# A minibinder against the bactofilin CcmA

The target is the cytoskeletal protein CcmA, a bactofilin from Hephaestia, or possibly one domain of it: MFGNRNVGSTTAKRNGFSVLGPEVTVTGDIEADSDLHIDGTVAGDLACVSLIQTGSGRITGAVRARSARIAGTIEGSVAVDDLTIEASARILGDIAYASITIEGGATVEGRLSRTDAADKGADRPVRLIAAAE

The starting design is a 74-residue minibinder: SNPLYDVVEELEAELGGYRVVAAVLRDKRTGKLYTMPAFIEGNEALFKFNGEPMEEEEARRYIRRFMEEVRRLQ

Structure prediction before any mutation:
Amino acid sequence: MFGNRNVGSTTAKRNGFSVLGPEVTVTGDIEADSDLHIDGTVAGDLACVSLIQTGSGRITGAVRARSARIAGTIEGSVAVDDLTIEASARILGDIAYASITIEGGATVEGRLSRTDAADKGADRPVRLIAAAE
Amino acid sequence: SNPLYDVVEELEAELGGYRVVAAVLRDKRTGKLYTMPAFIEGNEALFKFNGEPMEEEEARRYIRRFMEEVRRLQ
């Protein structure tokens, strides 16, 4: 008899990741219960557990993840609990986050919203762009 | 303190219901300077983090001009 997988969640149990190479264009939505590496272009909404977008990546739409490292271009919205924006990144739009880091060199423009902020969380602009505590 | 940046200069004003700020930030690792104008209300901000580094006097002039324009709107 061959291995007994958990039938109720077989497609969601994989601890792998998926890669969309730089020549790939997806028009439509992507939903993954795992990690995504995006080198290519996505025109649509994207949801995953952990996102790594390289410098060649381009996303136009809404991005949702638990964590993300962004080095490419995003136009639209980003909702990520633990968000790191790398030096090559260009982000235009709304960004909702619990923790954000913006490396020097990145261009980020739009509306930032901290999802777990206390009243004191927005009294210093430098606290908007890096976890200080 | 912020783990990535030192604040070199920070200017503040009010416009409407917003607290308006503009900062010159020094990247602790590289020494490069960046500007960040923002309009802040509560836990939200309309802002731009400028990815082009500037010389110190250029960055300071940038945020001062930004704040002069804000004051003209008051």
């Amino acid at each position: 008899m061959f291995g007994n997988r958990n039938v109720g969640s077989t497609t969601a149990k994989r601890n792998g990741f998926s890669v969309l190479g730089p020549e790939v264009t997806v028009t439509g939505d992507i939903e993954a219960d795992s990690d995504l590496h995006i080198d290519g272009t996505v025109a649509g909404d994207l949801a995953c557990v952990s996102l790594i977008q390289t410098g060649s990546g381009r996303i136009t739409g809404a991005v949702r993840a638990r964590s993300a490292r962004i080095a490419g271009t995003i136009e639209g919205s980003v909702a990520v609990d633990d968000l790191t924006i790398e030096a090559s990144a260009r982000i235009l739009g709304d960004i909702a986050y619990a923790s954000i880091t913006i490396e020097g060199g990145a261009t980020v423009e739009g509306r930032l919203s901290r999802t777990d902020a206390a009243d004191k969380g927005a009294d210093r602009p430098v606290r908007l762009i890096a976890a200080a505590e | 303190s912020n783990p990535l940046y030192d604040v070199v200069e920070e200017l503040e004003a009010e416009l409407g219901g917003y607290r308006v700020v503009a900062a010159v930030l020094r990247d602790k690792r590289t020494g490069k300077l960046y500007t960040m104008p923002a309009f802040i209300e509560g836990n939200e901000a309309l802002f731009k983090f400028n990815g082009e580094p500037m010389e110190e006097e250029e960055a300071r002039r940038y945020i001062r001009r930004f704040m002069e324009e804000v004051r003209r709107l008051q």

The structures and the effects on binding all come from computation rather than experiment, so any of them may be mistaken.

The site lies near the target's C-terminus. It comprises a short strand at T101 and I102, a loop from E103 to A106, a strand from T107 to R114, and a helical stretch containing P125, V126, L128 and I129. Every residue numbered above 100 here is the target's, and the rest are the binder's.

The binder's fourth strand runs along the target's longer strand, with backbone hydrogen bonds from A45 to L112, F47 to G110 and F49 to V108. Its first three strands contact the helical stretch and the loop. Each mutant is compared with the baseline, the best design up to that point.

## The N-terminal segment and the adjoining strand

The first mutant, E10Q, leaves predicted affinity about where it was. Binder E10 forms a salt bridge with target R124 and rests against P125, whereas the uncharged glutamine only grazes I129. The contacts of N2 with V126 and of Y5 with I129 also go. The salt bridge appears to be worth little, as is common where water competes for the charges. The starting design remains the baseline.

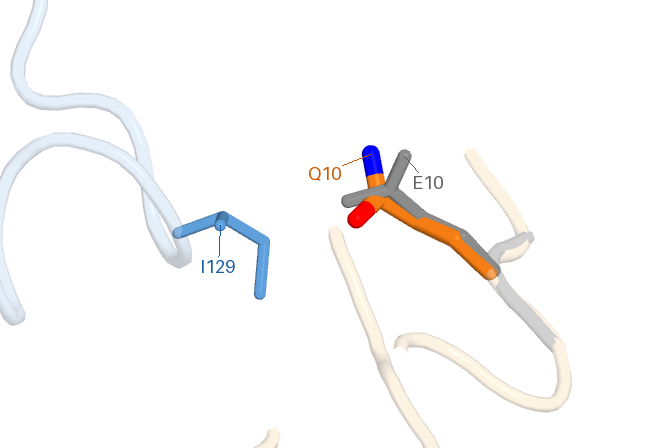
E10Q near target I129, with the old binder laid onto the new pose, the old side chain in gray, the new one in orange and target residues in blue. These views use one predicted model apiece and draw its polar contacts as dashes; only those that persist from model to model count as bonds in the text.

L4N together with Y5F gives a poorer predicted binder. L4 originally lies against target T101, while Y5 hydrogen-bonds to the backbone of I102 and G104 and touches I129. The new asparagine bonds to the I102 backbone, but phenylalanine, lacking a hydroxyl, simply leans on G104. The binder shifts, bringing F49 against A106 and taking N2 and V7 off V126. Either swap could be responsible, and neither is kept.

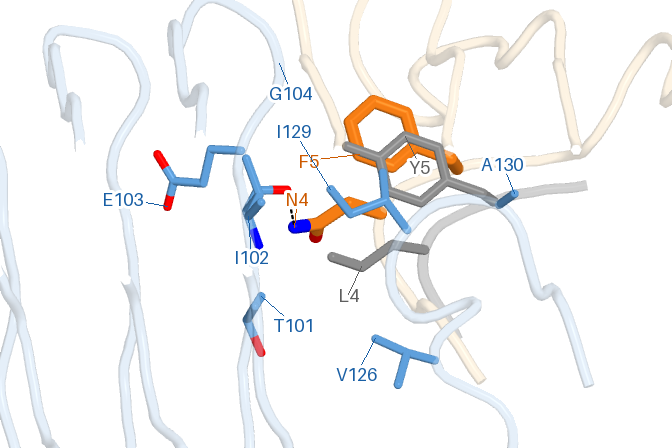
L4N and Y5F, with target T101 to G104, V126, I129 and A130.

Pairing Y5D with E10Q is expected to reduce affinity sharply. No reliable bound arrangement emerges, so there are no new contacts to read. Since E10Q was neutral alone, suspicion falls on Y5D. Aspartate is probably too short to replace the tyrosine's hydrogen bonds, and it offers a charge where a ring met I129.

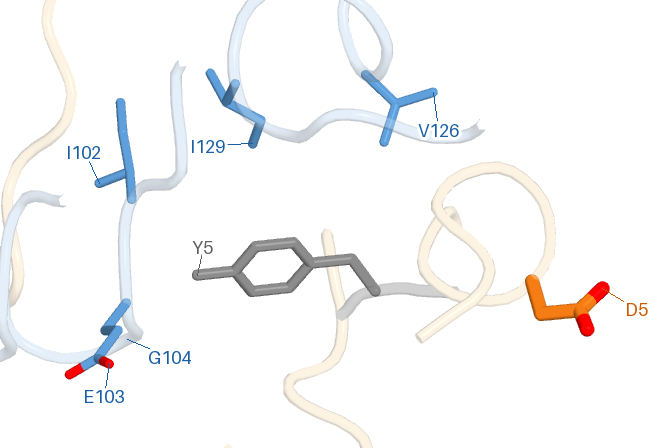
Y5D laid onto the earlier design's pose, beside target I102 to G104, V126 and I129.

With L4A alone, predicted affinity is much lower. Alanine gives up the leucine's contact with T101 and only brushes I129. The binder again moves: Y5 reaches A130, F49 reaches A106, and N2 and V7 leave V126. I suspect the leucine's bulk helps seat the whole N-terminal segment against the target.

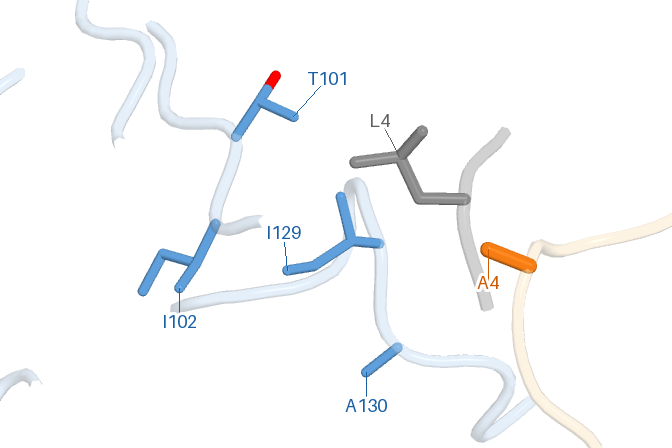
L4A among target T101, I102, I129 and A130.

The combination of Y5N and F47Y is predicted to be severely damaging, and the complex can no longer be modelled with confidence. In the baseline, binder F47 sits against a nonpolar patch made of I102, V108, L112 and I129. A hydroxyl there may find neither room nor a partner, while asparagine at position 5 lacks the tyrosine's reach. Their effects cannot be separated.

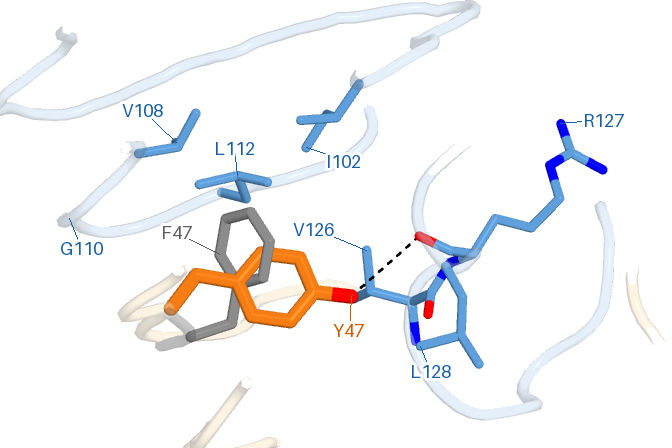
F47Y, with target I102, V108, G110, L112 and V126 to L128.

## An outlying loop and the strand pairing

R29K is predicted to be tolerated, with no real gain or loss. Neither arginine nor lysine in this binder loop holds a steady contact with the target, and the charge is conserved. L4 loses touch with T101 at no evident cost, so that contact alone is unlikely to explain the L4A result. The baseline is unchanged.

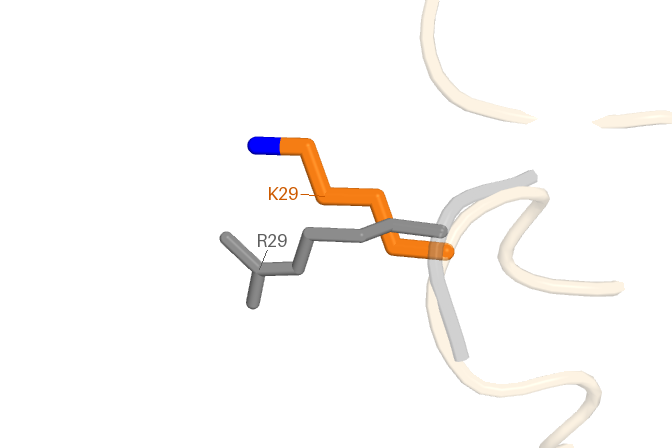
R29K, with no target residue near enough to be drawn.

E44R with A45G makes a far poorer predicted binder, with no dependable placement on the target. Binder E44 had formed a salt bridge with R111 and touched S113, and A45 had paired with the L112 backbone while contacting L128. Arginine would set one positive charge beside another. Glycine would remove the methyl group facing L128 and loosen the strand. Either could contribute.

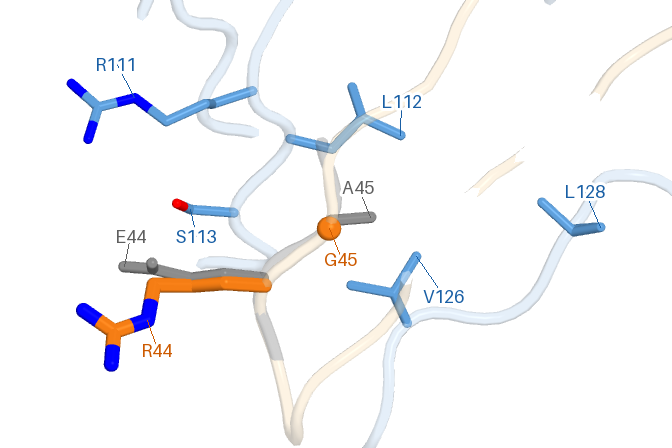
E44R and A45G opposite target R111 to S113, V126 and L128.

F47W is expected to hurt badly, and it too yields no trustworthy complex. Here a single swap is responsible. Tryptophan is still hydrophobic but larger, so the patch around I102, V108 and L112 probably has limited room. An oversized side chain could also push the strands apart and strain this residue's backbone bond to G110.

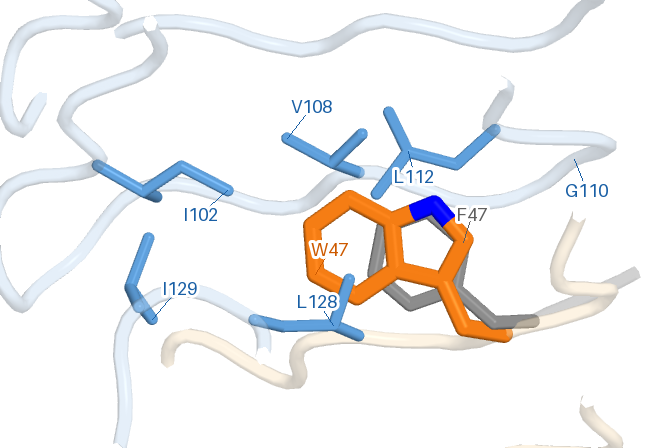
F47W amid target I102, V108, G110, L112, L128 and I129.

Predicted affinity drops steeply for Y5R plus F49V, and the binder's position becomes uncertain. Baseline F49 covers I102, G104 and I129 while its backbone pairs with V108. Valine suits a strand but would fill much less of that space, and arginine replaces the Y5 ring with a flexible, charged chain. Both positions contact the same target residues, so the blame cannot be assigned.

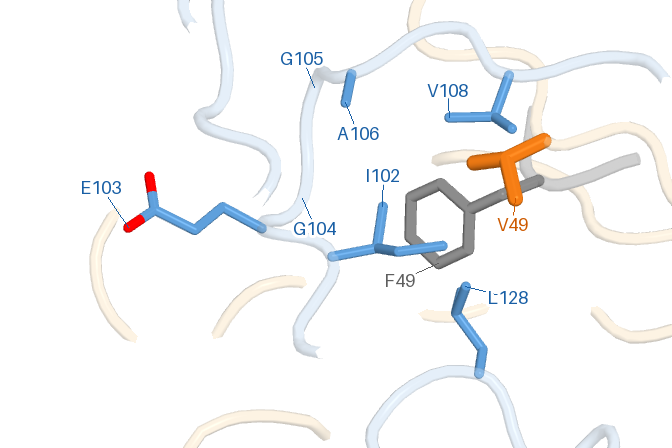
F49V, with target I102 to A106, V108 and L128.

## The first strand and the loops

A13D is expected to enhance affinity. Neither the alanine nor the aspartate makes a lasting contact with the target, and elsewhere L4 lets go of T101. The contacts do not explain the gain. A13D is carried forward as the new baseline.

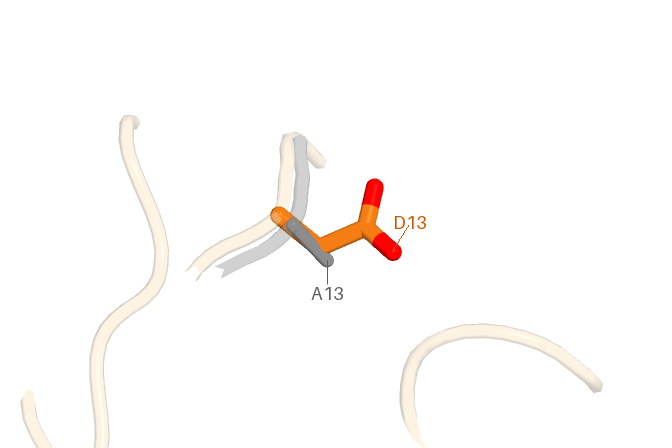
A13D, with no target residue within drawing range.

On this background, L4N is predicted to be strongly damaging. The leucine now rests on target A130, whereas asparagine makes only glancing contact with T101. V7 comes off V126, and both E10 and V21 come off P125. As with alanine, the losses extend beyond the site of the swap, suggesting that a sizeable nonpolar residue here helps position the binder on the helical stretch. The earlier L4N mutant with Y5F suffered less, for reasons that are unclear.

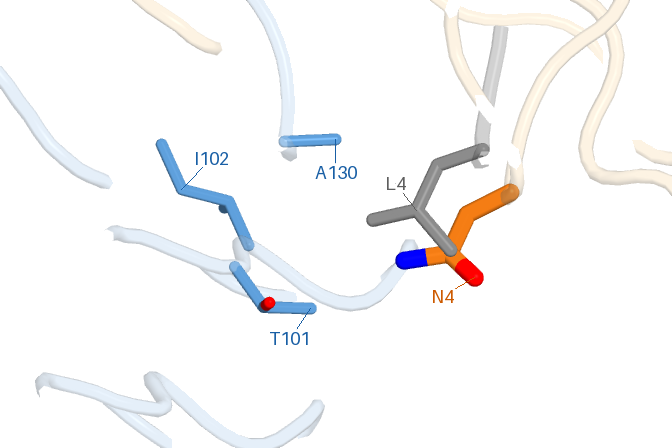
L4N beside target T101, I102 and A130.

V7A combined with G51A gives much lower predicted affinity and no convincing bound model. V7 had packed against V126, and the backbone of G51 had hydrogen-bonded to A106 and T107. Alanine shortens the first side chain, and at position 51 it may crowd the target or resist a backbone conformation that glycine adopts easily. Neither swap is tested alone.

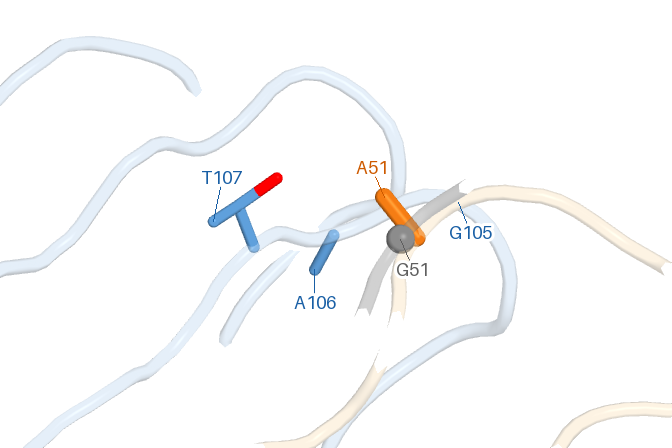
G51A next to target G105, A106 and T107.

## Along the fourth strand and across the sheet

D27S and E44D together are expected to reduce affinity. Binder D27 only skims G104, and serine has no steady partner. D44 keeps the salt bridge to R111 and hydrogen-bonds to S113, and L4 regains T101, but neighbouring N43 loses a hydrogen bond to the R114 backbone. The shorter acid may disturb this end of the pairing, though D27S could also matter. Both swaps are dropped.

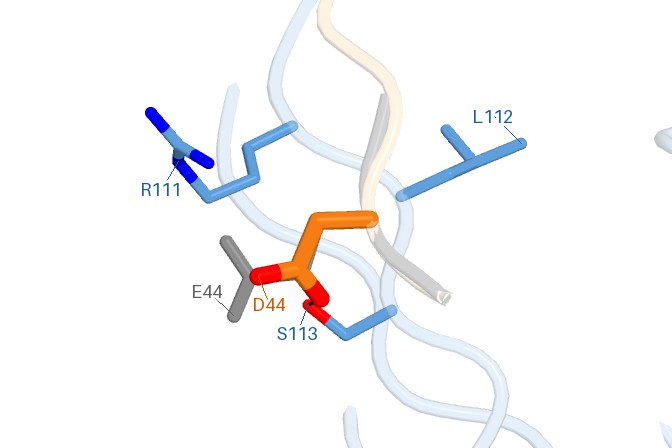
E44D facing target R111, L112 and S113.

The mutant carrying R19D and F47H is a much poorer predicted binder. Aspartate loses the hydrogen bond from R19 to the D123 backbone and brings a like charge near that residue. Histidine keeps the G110 backbone bond and the L112 contact, but trades I102 and V108 for P125 and L128. Binder Y34 also releases G105 and E10 leaves P125, while N2 and E44 gain contacts with A130 and R111. A polar ring may suit this greasy patch badly, but R19D confounds the comparison.

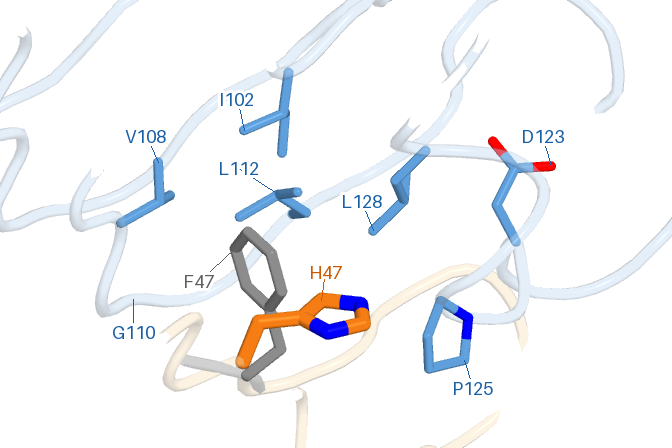
F47H, with target I102, V108, G110, L112, D123, P125 and L128.

With K32L and F47L, predicted affinity is higher. Position 32 has no stable target contact before or after. L47 keeps the G110 backbone bond and the L112 contact, and packs on L128 in place of I102 and V108. Histidine made a similar move, so the likelier virtue of leucine is that it is both compact and nonpolar. K32L may still contribute indirectly, and both swaps join A13D in the baseline.

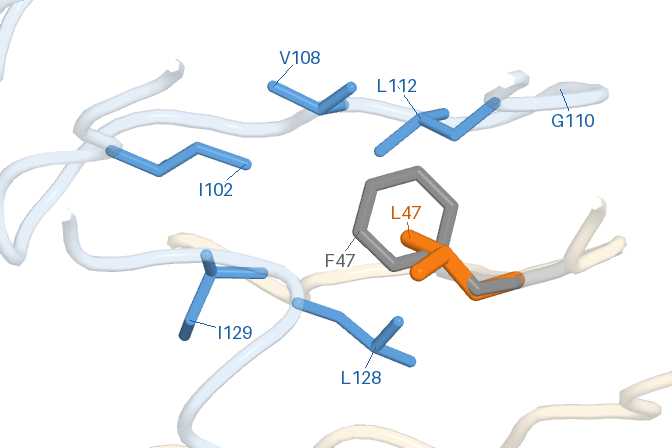
F47L among target I102, V108, G110, L112, L128 and I129.

E44P is expected to hurt greatly, leaving no credible model of the complex. In this baseline E44 just packs against S113, so a lost salt bridge is not the explanation. Proline has no amide hydrogen and restricts the backbone, which probably distorts the strand between N43 and A45, where it pairs with target R114 and L112.

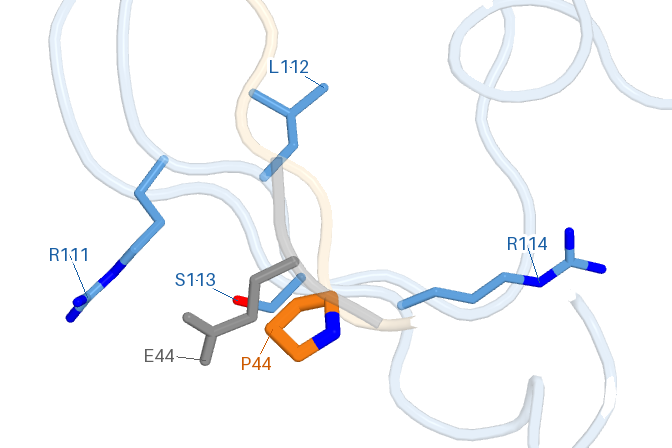
E44P laid onto the earlier design's pose, opposite target R111 to R114.

Combining E10Q and R29K makes no appreciable difference to predicted affinity, as with each alone. Position 10 exchanges its packing on P125 for a faint contact with A131, and position 29 still has no steady partner. N2 gains a hydrogen bond to the I129 backbone and L25 reaches A130, without evident benefit. The baseline stands.

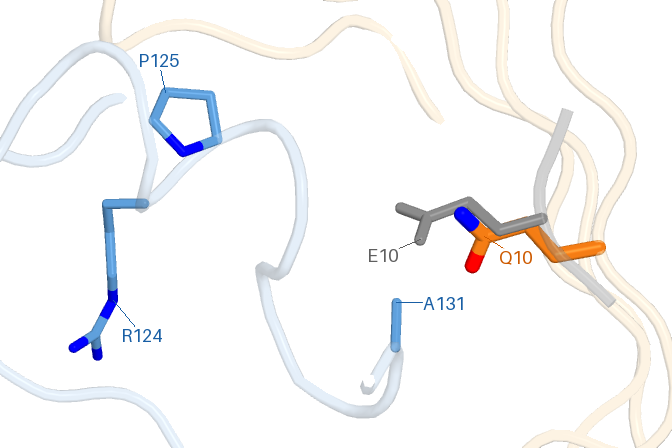
E10Q near target R124, P125 and A131.

## What the target wants

The best design carries A13D, K32L and F47L, and is a better predicted binder than the start, with a confidently modelled interface: SNPLYDVVEELEDELGGYRVVAAVLRDKRTGLLYTMPAFIEGNEALLKFNGEPMEEEEARRYIRRFMEEVRRLQ

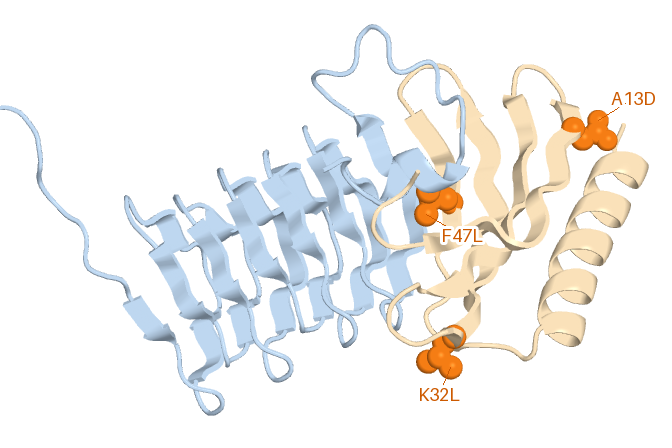
The final complex, with the target in pale blue, the binder in pale orange and the side chains that differ from the start as orange spheres.

The predictions favor an undistorted fourth strand, with binder N43, A45, L47, F49 and G51 hydrogen-bonding along the target's backbone from R114 to A106. Position 47 seems to want a moderately sized hydrophobic side chain, and the best design has leucine against L112 and L128. Tryptophan at 47 and proline at 44 should be avoided. With less certainty, because they were changed only in pairs, the predictions favor keeping E44 over arginine or aspartate, keeping A45, F49 and G51, and avoiding polar rings at 47.

At the N-terminus they favor leucine at 4 over a small or polar residue, and tyrosine at 5, which combines nonpolar packing with hydrogen bonds to the I102 and G104 backbone. V7, V21, L25, M36 and I40 provide nonpolar cover for the target's helical stretch, while R19 and Y34 bond to its backbone at D123 and G105, though none of these is tested alone. Glutamine at 10 and lysine at 29 make little predicted difference, and aspartate at 13 is favored for reasons the contacts do not reveal.